Researcher: The target is a DUF86 domain-containing protein.

Target sequence: MIKRYTEDYLRDIEEAIRLAVEFTEGMNFEAFCQDKKTIFAVTRAIQIIGEAVKKIPDYTRQEYPQVPWKEIAKMRDKVTHQYFSVKLNVVWDTVKQDLPFLSSLITTILVDFTNSSENNKNY

Starting nanobody (VHH), numbered sequentially along the chain: QLQLVESGGGLVQAGGSLRLSCTASGSTHYMGWFRQGPGKEREFVAYIEVSSGSTYYADSVKGRFTISRDNAKNTLYLQMNSLKSEDTAVYYCAAILEPNYLKKVWGKGTRVTVSS

In silico complex, binder last:
């Protein structure tokens, strides 16, 4: 089995955020509510974010106390309990208000990981 | 109860600059700016972490906007340069009091209009 490192999960989170923001680019809330394909894609992206953060070790979370780790982990709950009746305003507000900020936080951590691992040439 | 008071909004021509201010009545963990354009929902612009001074920006404003804070005055600033018509919005000061939650306390907002 290929072992995945903390950086891999952070990159999964960053990629999922980027996709969710991109998919909703240029939309208003009314257009979002009428676009089932985009709703499914964004909902899945939020689930990926919540699952990947659970793979981040506690020692990494303790090094970055400025990151709202509990809120990120709860993102999956925002979409899990209401299949096809997902509260679309909650999903929309998450994408528009929270994800861009979280992307900036995750990128800061990834820069730190890149700087720390520059001497390593292996996986 | 934390209060946030914004100021500095106004009318400015495209390519111009404007500086927004927000004074907080108490301690915060993050302070930042959001904006709501015509027919749009409120969206993230920038945050600053109070203790470290670390800053975070939305991609749409990187290189044009600068967030900063005066600790002595407990005042947050947003310097907006190279303004575009799409920057027209009501700008809201926001604060996050607890690092484990994204619950925000909001200011009343200040209007920025960028004319072409």
């Amino acid at each position: 089995m290929i072992k995945r490192y903390t950086e891999d999960y952070l990159r999964d989170i960053e990629e999922a955020i980027r996709l969710a923001v991109e998919f909703t680019e240029g939309m208003n809330f009314e257009a979002f509510c009428q676009d089932k394909k985009t709703i499914f894609a964004v909902t899945r992206a939020i689930q990926i974010i919540g699952e990947a953060v659970k793979k981040i070790p506690d020692y990494t979370r303790q090094e970055y106390p400025q990151v709202p780790w509990k809120e990120i982990a709860k993102m999956r709950d925002k979409v899990t309990h209401q299949y096809f009746s997902v509260k679309l305003n909650v999903v929309w507000d998450t994408v528009k208000q929270d994800l861009p900020f979280l992307s900036s936080l995750i990128t800061t951590i990834l820069v730190d990981f890149t700087n720390s691992s520059e001497n390593n040439k292996n996986y | 109860q934390l209060q946030l008071v914004e100021s500095g909004g106004g009318l400015v021509q495209a390519g111009g600059s404007l500086r927004l201010s927000c004074t907080a009545s108490g301690s915060t963990h993050y302070m930042g700016w959001f904006r709501q354009g015509p027919g749009k929902e409120r969206e993230f612009v920038a945050y600053i972490e109070v203790s470290s001074g670390s800053t975070y920006y939305a991609d749409s404003v990187k290189g044009r906007f600068t967030i900063s804070r005066d600790n002595a005055k407990n005042t947050l600033y947003l310097q907006m340069n190279s303004l575009k018509s799409e920057d027209t919005a009501v700008y809201y000061c926001a604060a996050i009091l607890e690092p484990n939650y994204l619950k925000k306390v909001w200011g009343k907002g200040t209007r920025v209009t960028v004319s072409s």

Modeller: All structures and outcomes here are computed predictions, unconfirmed by experiment.

Researcher: What does Y56E do to the starting binder?

Modeller: Y56E is predicted to bind worse. The binder's Y56 lies against F101, S104 and L105 on a target helix, whereas the glutamate mutant cannot be placed reliably. A charged carboxylate is probably a poor substitute for an aromatic ring on this largely hydrophobic patch. The starting design remains the current lead.

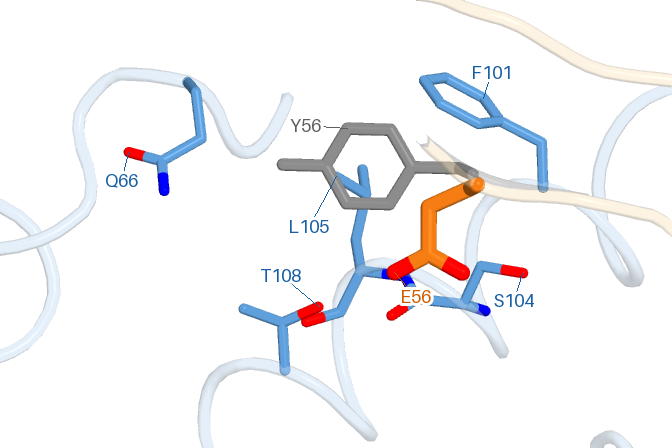
Y56E is laid onto the earlier design's pose, with the old side chain gray, the new one orange and target residues Q66, F101, S104, L105 and T108 blue. Here and below, any dashes link polar atoms that lie close in one sampled model; a bond that most other predictions lack is treated as absent in the text.

Researcher: How about H29Y, in the binder's first hypervariable loop?

Modeller: H29Y is predicted to bind far more tightly and becomes the current lead. Histidine only grazes Q66 in a target loop, while tyrosine rests against it, and the binder's F44 gains contact with target Q97. The larger ring may offer the glutamine a broader surface to lie on.

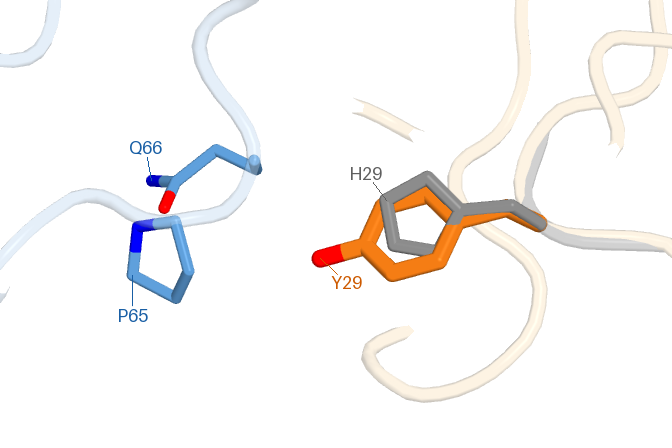
H29Y is shown beside target P65 and Q66.

Researcher: With Y29 in place, what comes of Y101W?

Modeller: Y101W underperforms by a wide margin in silico, so tyrosine stays. The binder's Y101 leans on target K70, but with tryptophan there is no dependable arrangement of the complex. The bulkier indole may be hard to accommodate, though there are no reliable new contacts to confirm that.

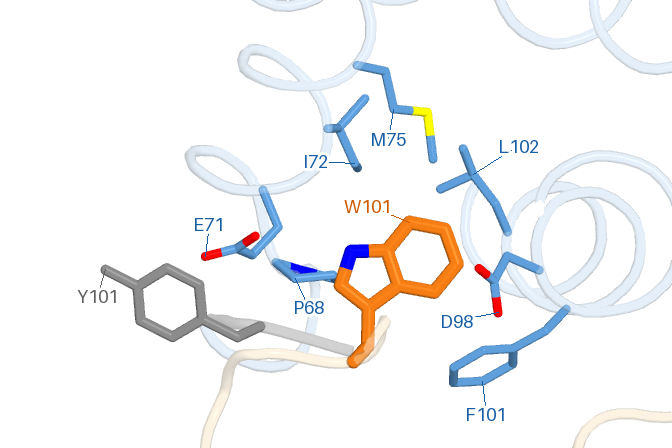
Y101W appears with target P68, E71, I72, M75, D98, F101 and L102.

Researcher: And T28A?

Modeller: The T28A mutant is predicted to bind better and takes over as the current lead. Neither threonine nor alanine at binder position 28 keeps a consistent contact with the target, so the contacts do not explain the gain. An effect on the loop carrying Y29 is one possibility.

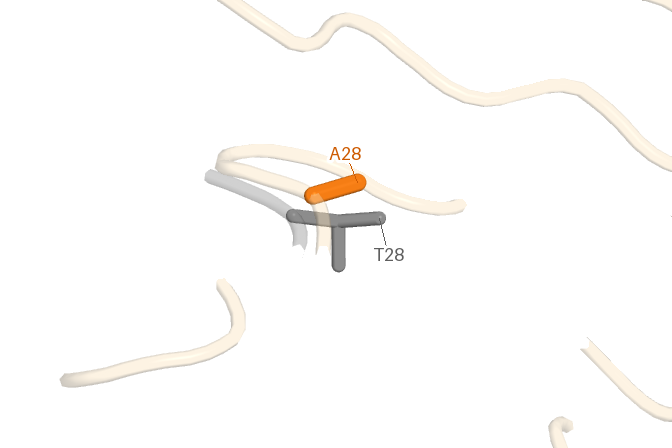
T28A is shown with no target residue close enough to be drawn.

Researcher: What happens with Y101T?

Modeller: Y101T outperforms the current lead in silico and is carried forward with H29Y and T28A. In the preceding design, Y101 only brushes target P68, K70, E71 and K74, and threonine keeps a light touch on P68 and E71. The binder's Y30 stops packing against target Q66, and its N100 loses both contact with target K70 and a backbone hydrogen bond to E71. Those losses do not account for the gain, but together with the tryptophan result, the outcome suggests that a smaller side chain suits this position.

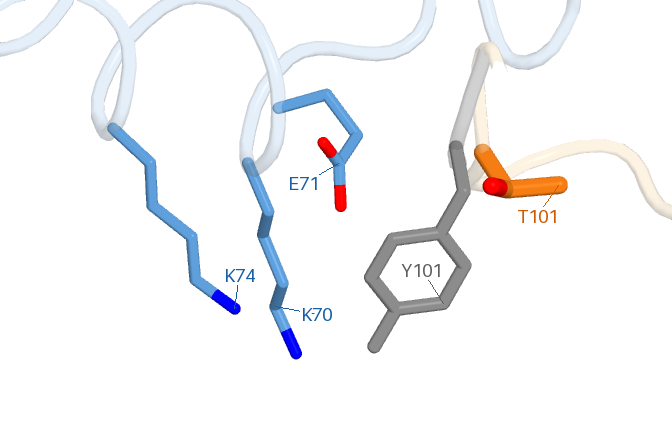
Y101T is drawn near target K70, E71 and K74.

Researcher: What about the neighbouring mutation, L102W?

Modeller: L102W is predicted to bind far more weakly and is dropped. The binder's leucine nestles among target P68, E71, D98, F101 and L102. Tryptophan reaches all of these and I72 too, but the binder's E43 loses contact with target K96. The pocket probably fits leucine already, and a larger ring may shift the rest of the interface.

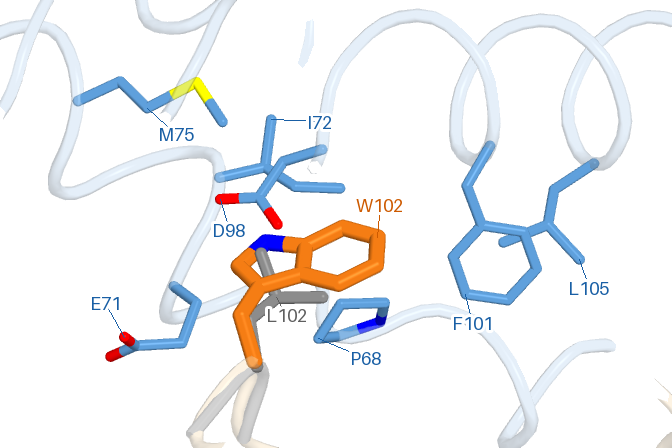
L102W is shown among target P68, E71, I72, M75, D98, F101 and L105.

Researcher: How does Y29F compare?

Modeller: Y29F is predicted to bind about as well as the current lead, which keeps its tyrosine. Phenylalanine lies against target Q66 as tyrosine does. That suggests the ring supplies the benefit at binder position 29, with little help from the hydroxyl.

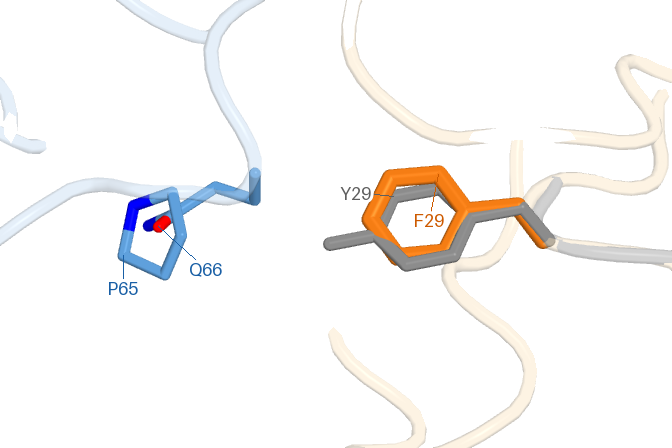
Y29F appears next to target P65 and Q66.

Researcher: What is the effect of E49Q?

Modeller: E49Q leaves predicted binding essentially unchanged and is not adopted. Either side chain merely skims target Q66, so the charge here seems to matter little. The binder's Y29 gains a hydrogen bond to the backbone of target P65, without evident benefit.

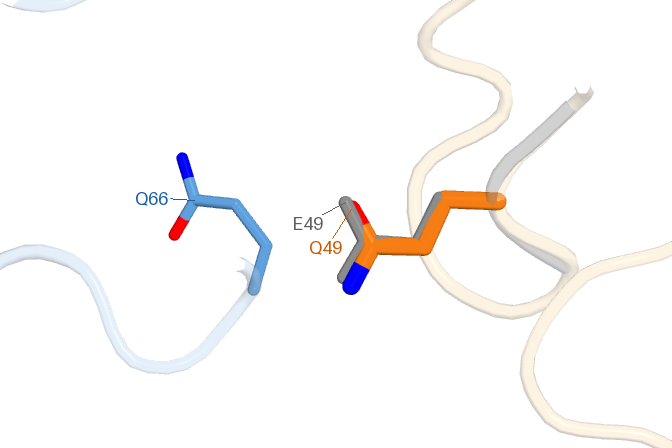
E49Q is shown with target Q66.

Researcher: And P99L, in the binder's third hypervariable loop?

Modeller: With P99L the binder is predicted to bind worse, so proline stays. Proline has no lasting contact with the target. Leucine reaches target P65, but the binder's L102 loses touch with the target's L102. Proline restricts the backbone and may help hold this loop in a shape that seats the binder's L102 in its pocket.

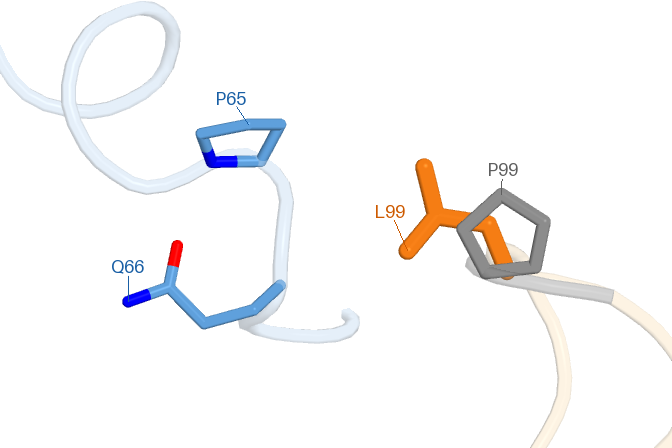
P99L is drawn beside target P65 and Q66.

Researcher: What does K104H do?

Modeller: K104H is predicted to bind much worse, and lysine is retained. The binder's K104 forms a salt bridge with target D98, which becomes a hydrogen bond with the shorter, mostly neutral histidine. The binder's Y30 regains packing against target Q66, but its E41 loses contact with target F29, along with hydrogen bonds to that residue's backbone and to W92. The charge pair may help anchor the whole binder.

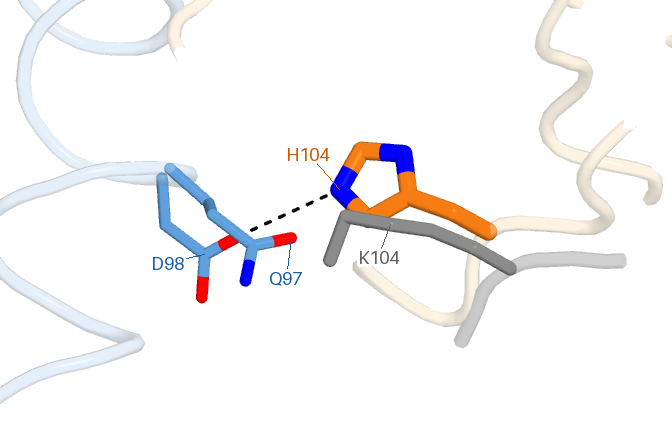
K104H appears with target Q97 and D98.

Researcher: How does Y56V fare?

Modeller: Y56V underperforms heavily in silico and is set aside. Valine still meets target S104, but gives up tyrosine's contacts with target F101 and L105. The binder's E41 also loses its hydrogen bonds to target F29 and W92, and its W106 parts from target Q97. Being hydrophobic is apparently insufficient here without the reach of the ring.

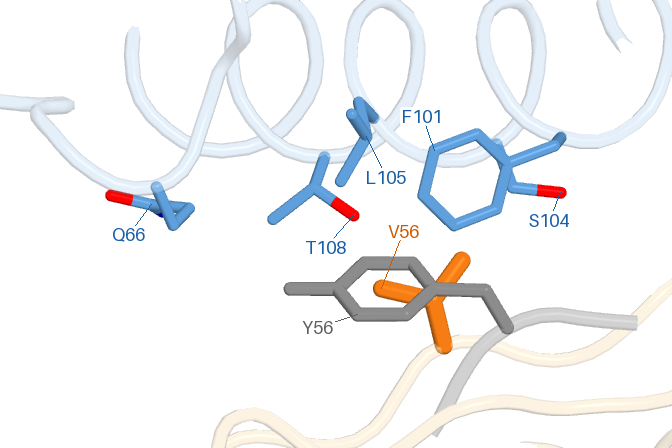
Y56V is shown with target Q66, F101, S104, L105 and T108.

Researcher: What about Y30M?

Modeller: Y30M is predicted to bind more weakly, so the current lead stands. The binder's Y30 rests on target F101 and hydrogen bonds to the backbone of target Q66. Methionine preserves the hydrophobic contact but has no hydroxyl to make that bond, which probably explains the decline.

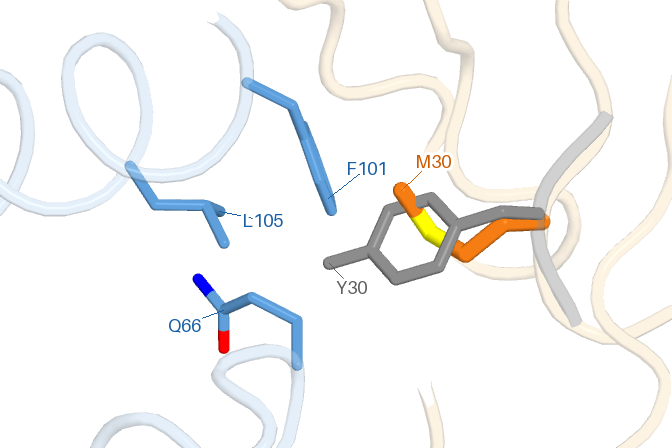
Y30M is drawn near target Q66, F101 and L105.

Researcher: And Y47P?

Modeller: The Y47P mutant is predicted to bind far worse and is not kept. The binder's Y47 sits against target F101, while proline leaves the binding arrangement uncertain. Proline removes the aromatic ring and lacks a backbone NH, so it may also disturb the beta strand that normally runs through this part of a nanobody.

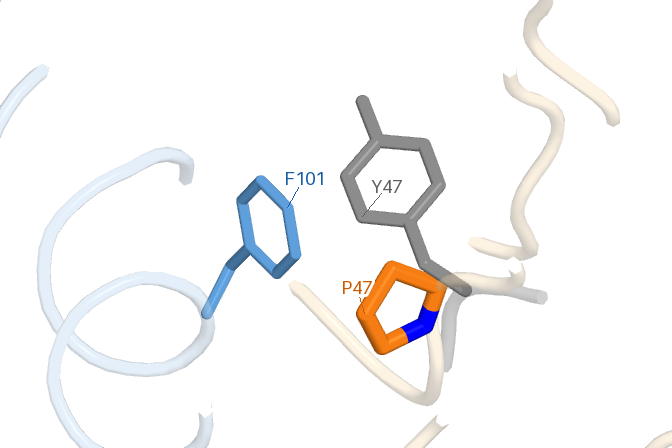
Y47P is laid onto the earlier design's pose beside target F101.

Researcher: What is predicted for Y30V?

Modeller: Y30V is predicted to bind much more weakly, and tyrosine stays. Where tyrosine links the target's Q66 backbone and F101, valine yields no trustworthy placement. It is short and branches at the beta carbon, so it may fail to reach F101 or may strain the binder's loop.

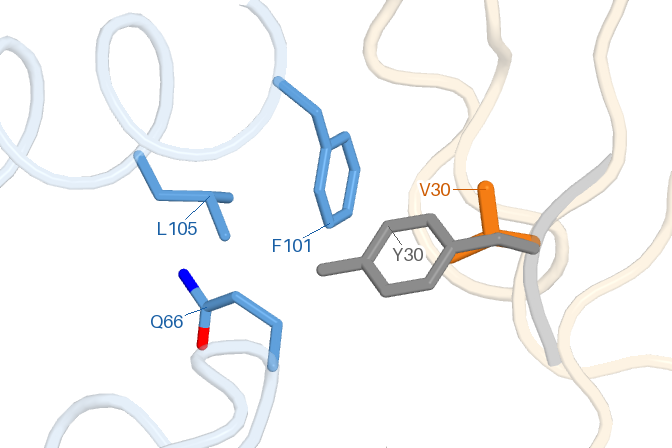
Y30V appears alongside target Q66, F101 and L105.

Researcher: How about Y30L?

Modeller: Y30L underperforms the current lead in silico and is left out. Like methionine, leucine keeps contact with target F101 and loses the hydrogen bond to the Q66 backbone. The binder's Y29 now bonds to that backbone, while its L102 separates from the target's L102. The neighbour's new bond apparently does not make up for the losses.

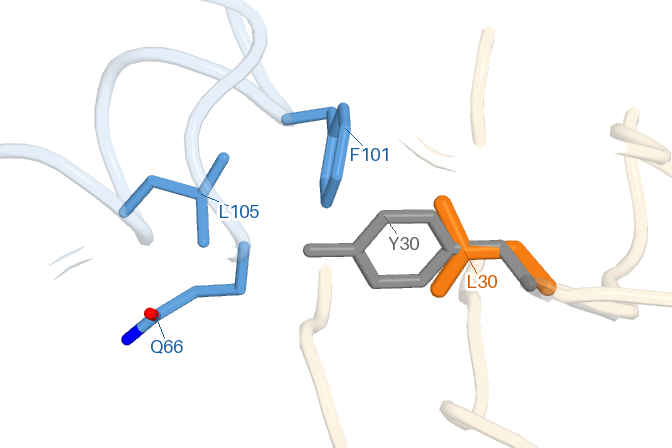
Y30L is shown with target Q66, F101 and L105.

Researcher: What happens with Y56T?

Modeller: Y56T is predicted to bind far worse, leaving the current lead unchanged. Tyrosine spans target F101, S104 and L105, and the threonine mutant cannot be positioned with confidence. Threonine offers a hydroxyl but is about the size of valine. Along with the glutamate and valine results, this points to a need for the broad aromatic surface.

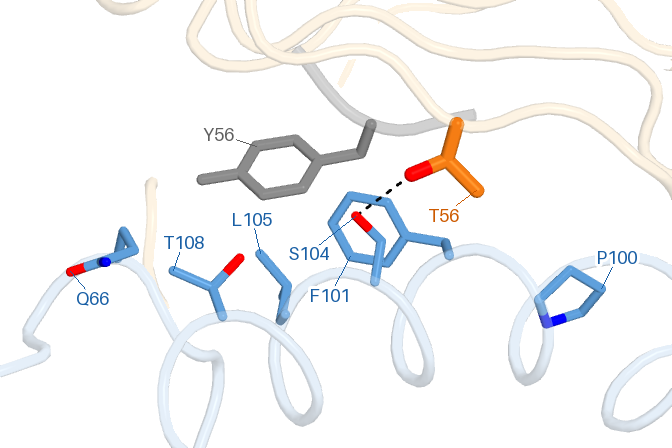
Y56T is drawn with target Q66, P100, F101, S104, L105 and T108.

Researcher: And Y30I?

Modeller: In silico, Y30I underperforms severely and is discarded. Tyrosine's contacts with target Q66 and F101 give way to an uncertain complex. Isoleucine and leucine are the same size, so shape probably matters: beta-branched isoleucine and valine both cost more here than leucine or methionine.

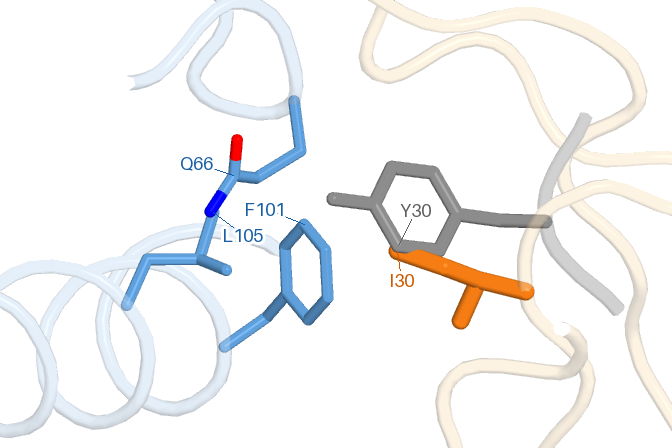
Y30I appears near target Q66, F101 and L105.

Researcher: How does Y47L compare?

Modeller: Y47L is predicted to bind on a par with the current lead, which retains Y47. Leucine lies against target F101 as tyrosine does. Set beside the proline result, this suggests the position needs a hydrophobic side chain on a regular backbone, and that it need not be aromatic.

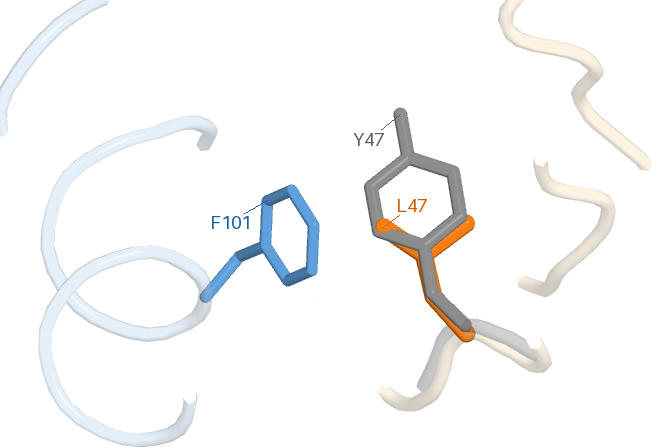
Y47L is shown beside target F101.

Researcher: What does K104Y do?

Modeller: K104Y is predicted to bind far more weakly, so lysine remains. Neutral tyrosine cannot reproduce the salt bridge to target D98, and the mutant has no reliable placement. As with histidine, losing a positive charge on a long, flexible side chain is the likely cause.

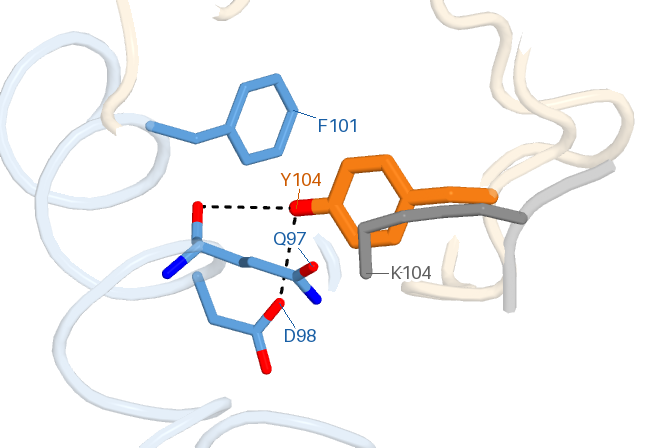
K104Y is drawn with target Q97, D98 and F101.

Researcher: Which design ranks highest overall?

Modeller: The one carrying T28A, H29Y and Y101T. It is predicted to bind far better than the start, and its interface is modelled with confidence.

Its sequence is: QLQLVESGGGLVQAGGSLRLSCTASGSAYYMGWFRQGPGKEREFVAYIEVSSGSTYYADSVKGRFTISRDNAKNTLYLQMNSLKSEDTAVYYCAAILEPNTLKKVWGKGTRVTVSS

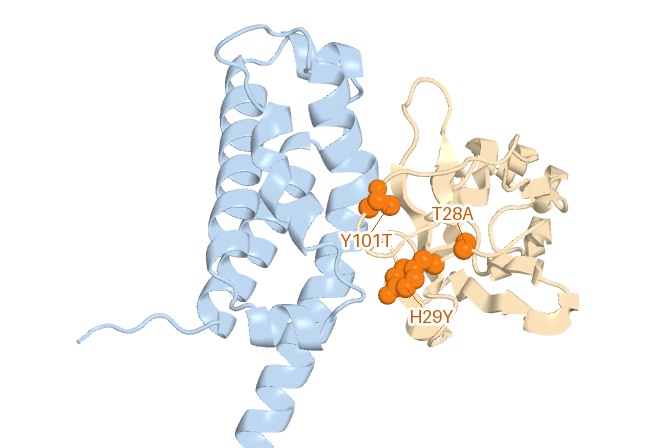
The whole final complex is shown with the target pale blue, the binder pale orange and the side chains that differ from the start as orange spheres.

Researcher: So what does this target want from a binder?

Modeller: The predictions favor hydrophobic cover around target F101, supplied by the binder's Y30, F44, Y47, Y56 and L102. Position 56 does best with tyrosine's broad ring, 102 prefers leucine to tryptophan, and 47 accepts tyrosine or leucine. At target Q66, they favor tyrosine or phenylalanine at binder position 29, and tyrosine at 30 to hydrogen bond with the backbone. Opposite target D98, they favor lysine at binder position 104.

In the modelled complex, the binder's F34, F44 and W106 also meet target Q97, its E43 and F44 engage target K96, and its E41 holds target F29 and W92, though no mutant tests those positions. The smaller alanine at binder position 28 and threonine at 101 are favored for reasons the contacts leave open.

The predictions argue against tryptophan at binder positions 101 and 102, short or acidic side chains at 56, histidine or tyrosine at 104, introducing proline at 47, and swapping proline for leucine at 99. They also disfavor aliphatic side chains at 30, especially beta-branched ones.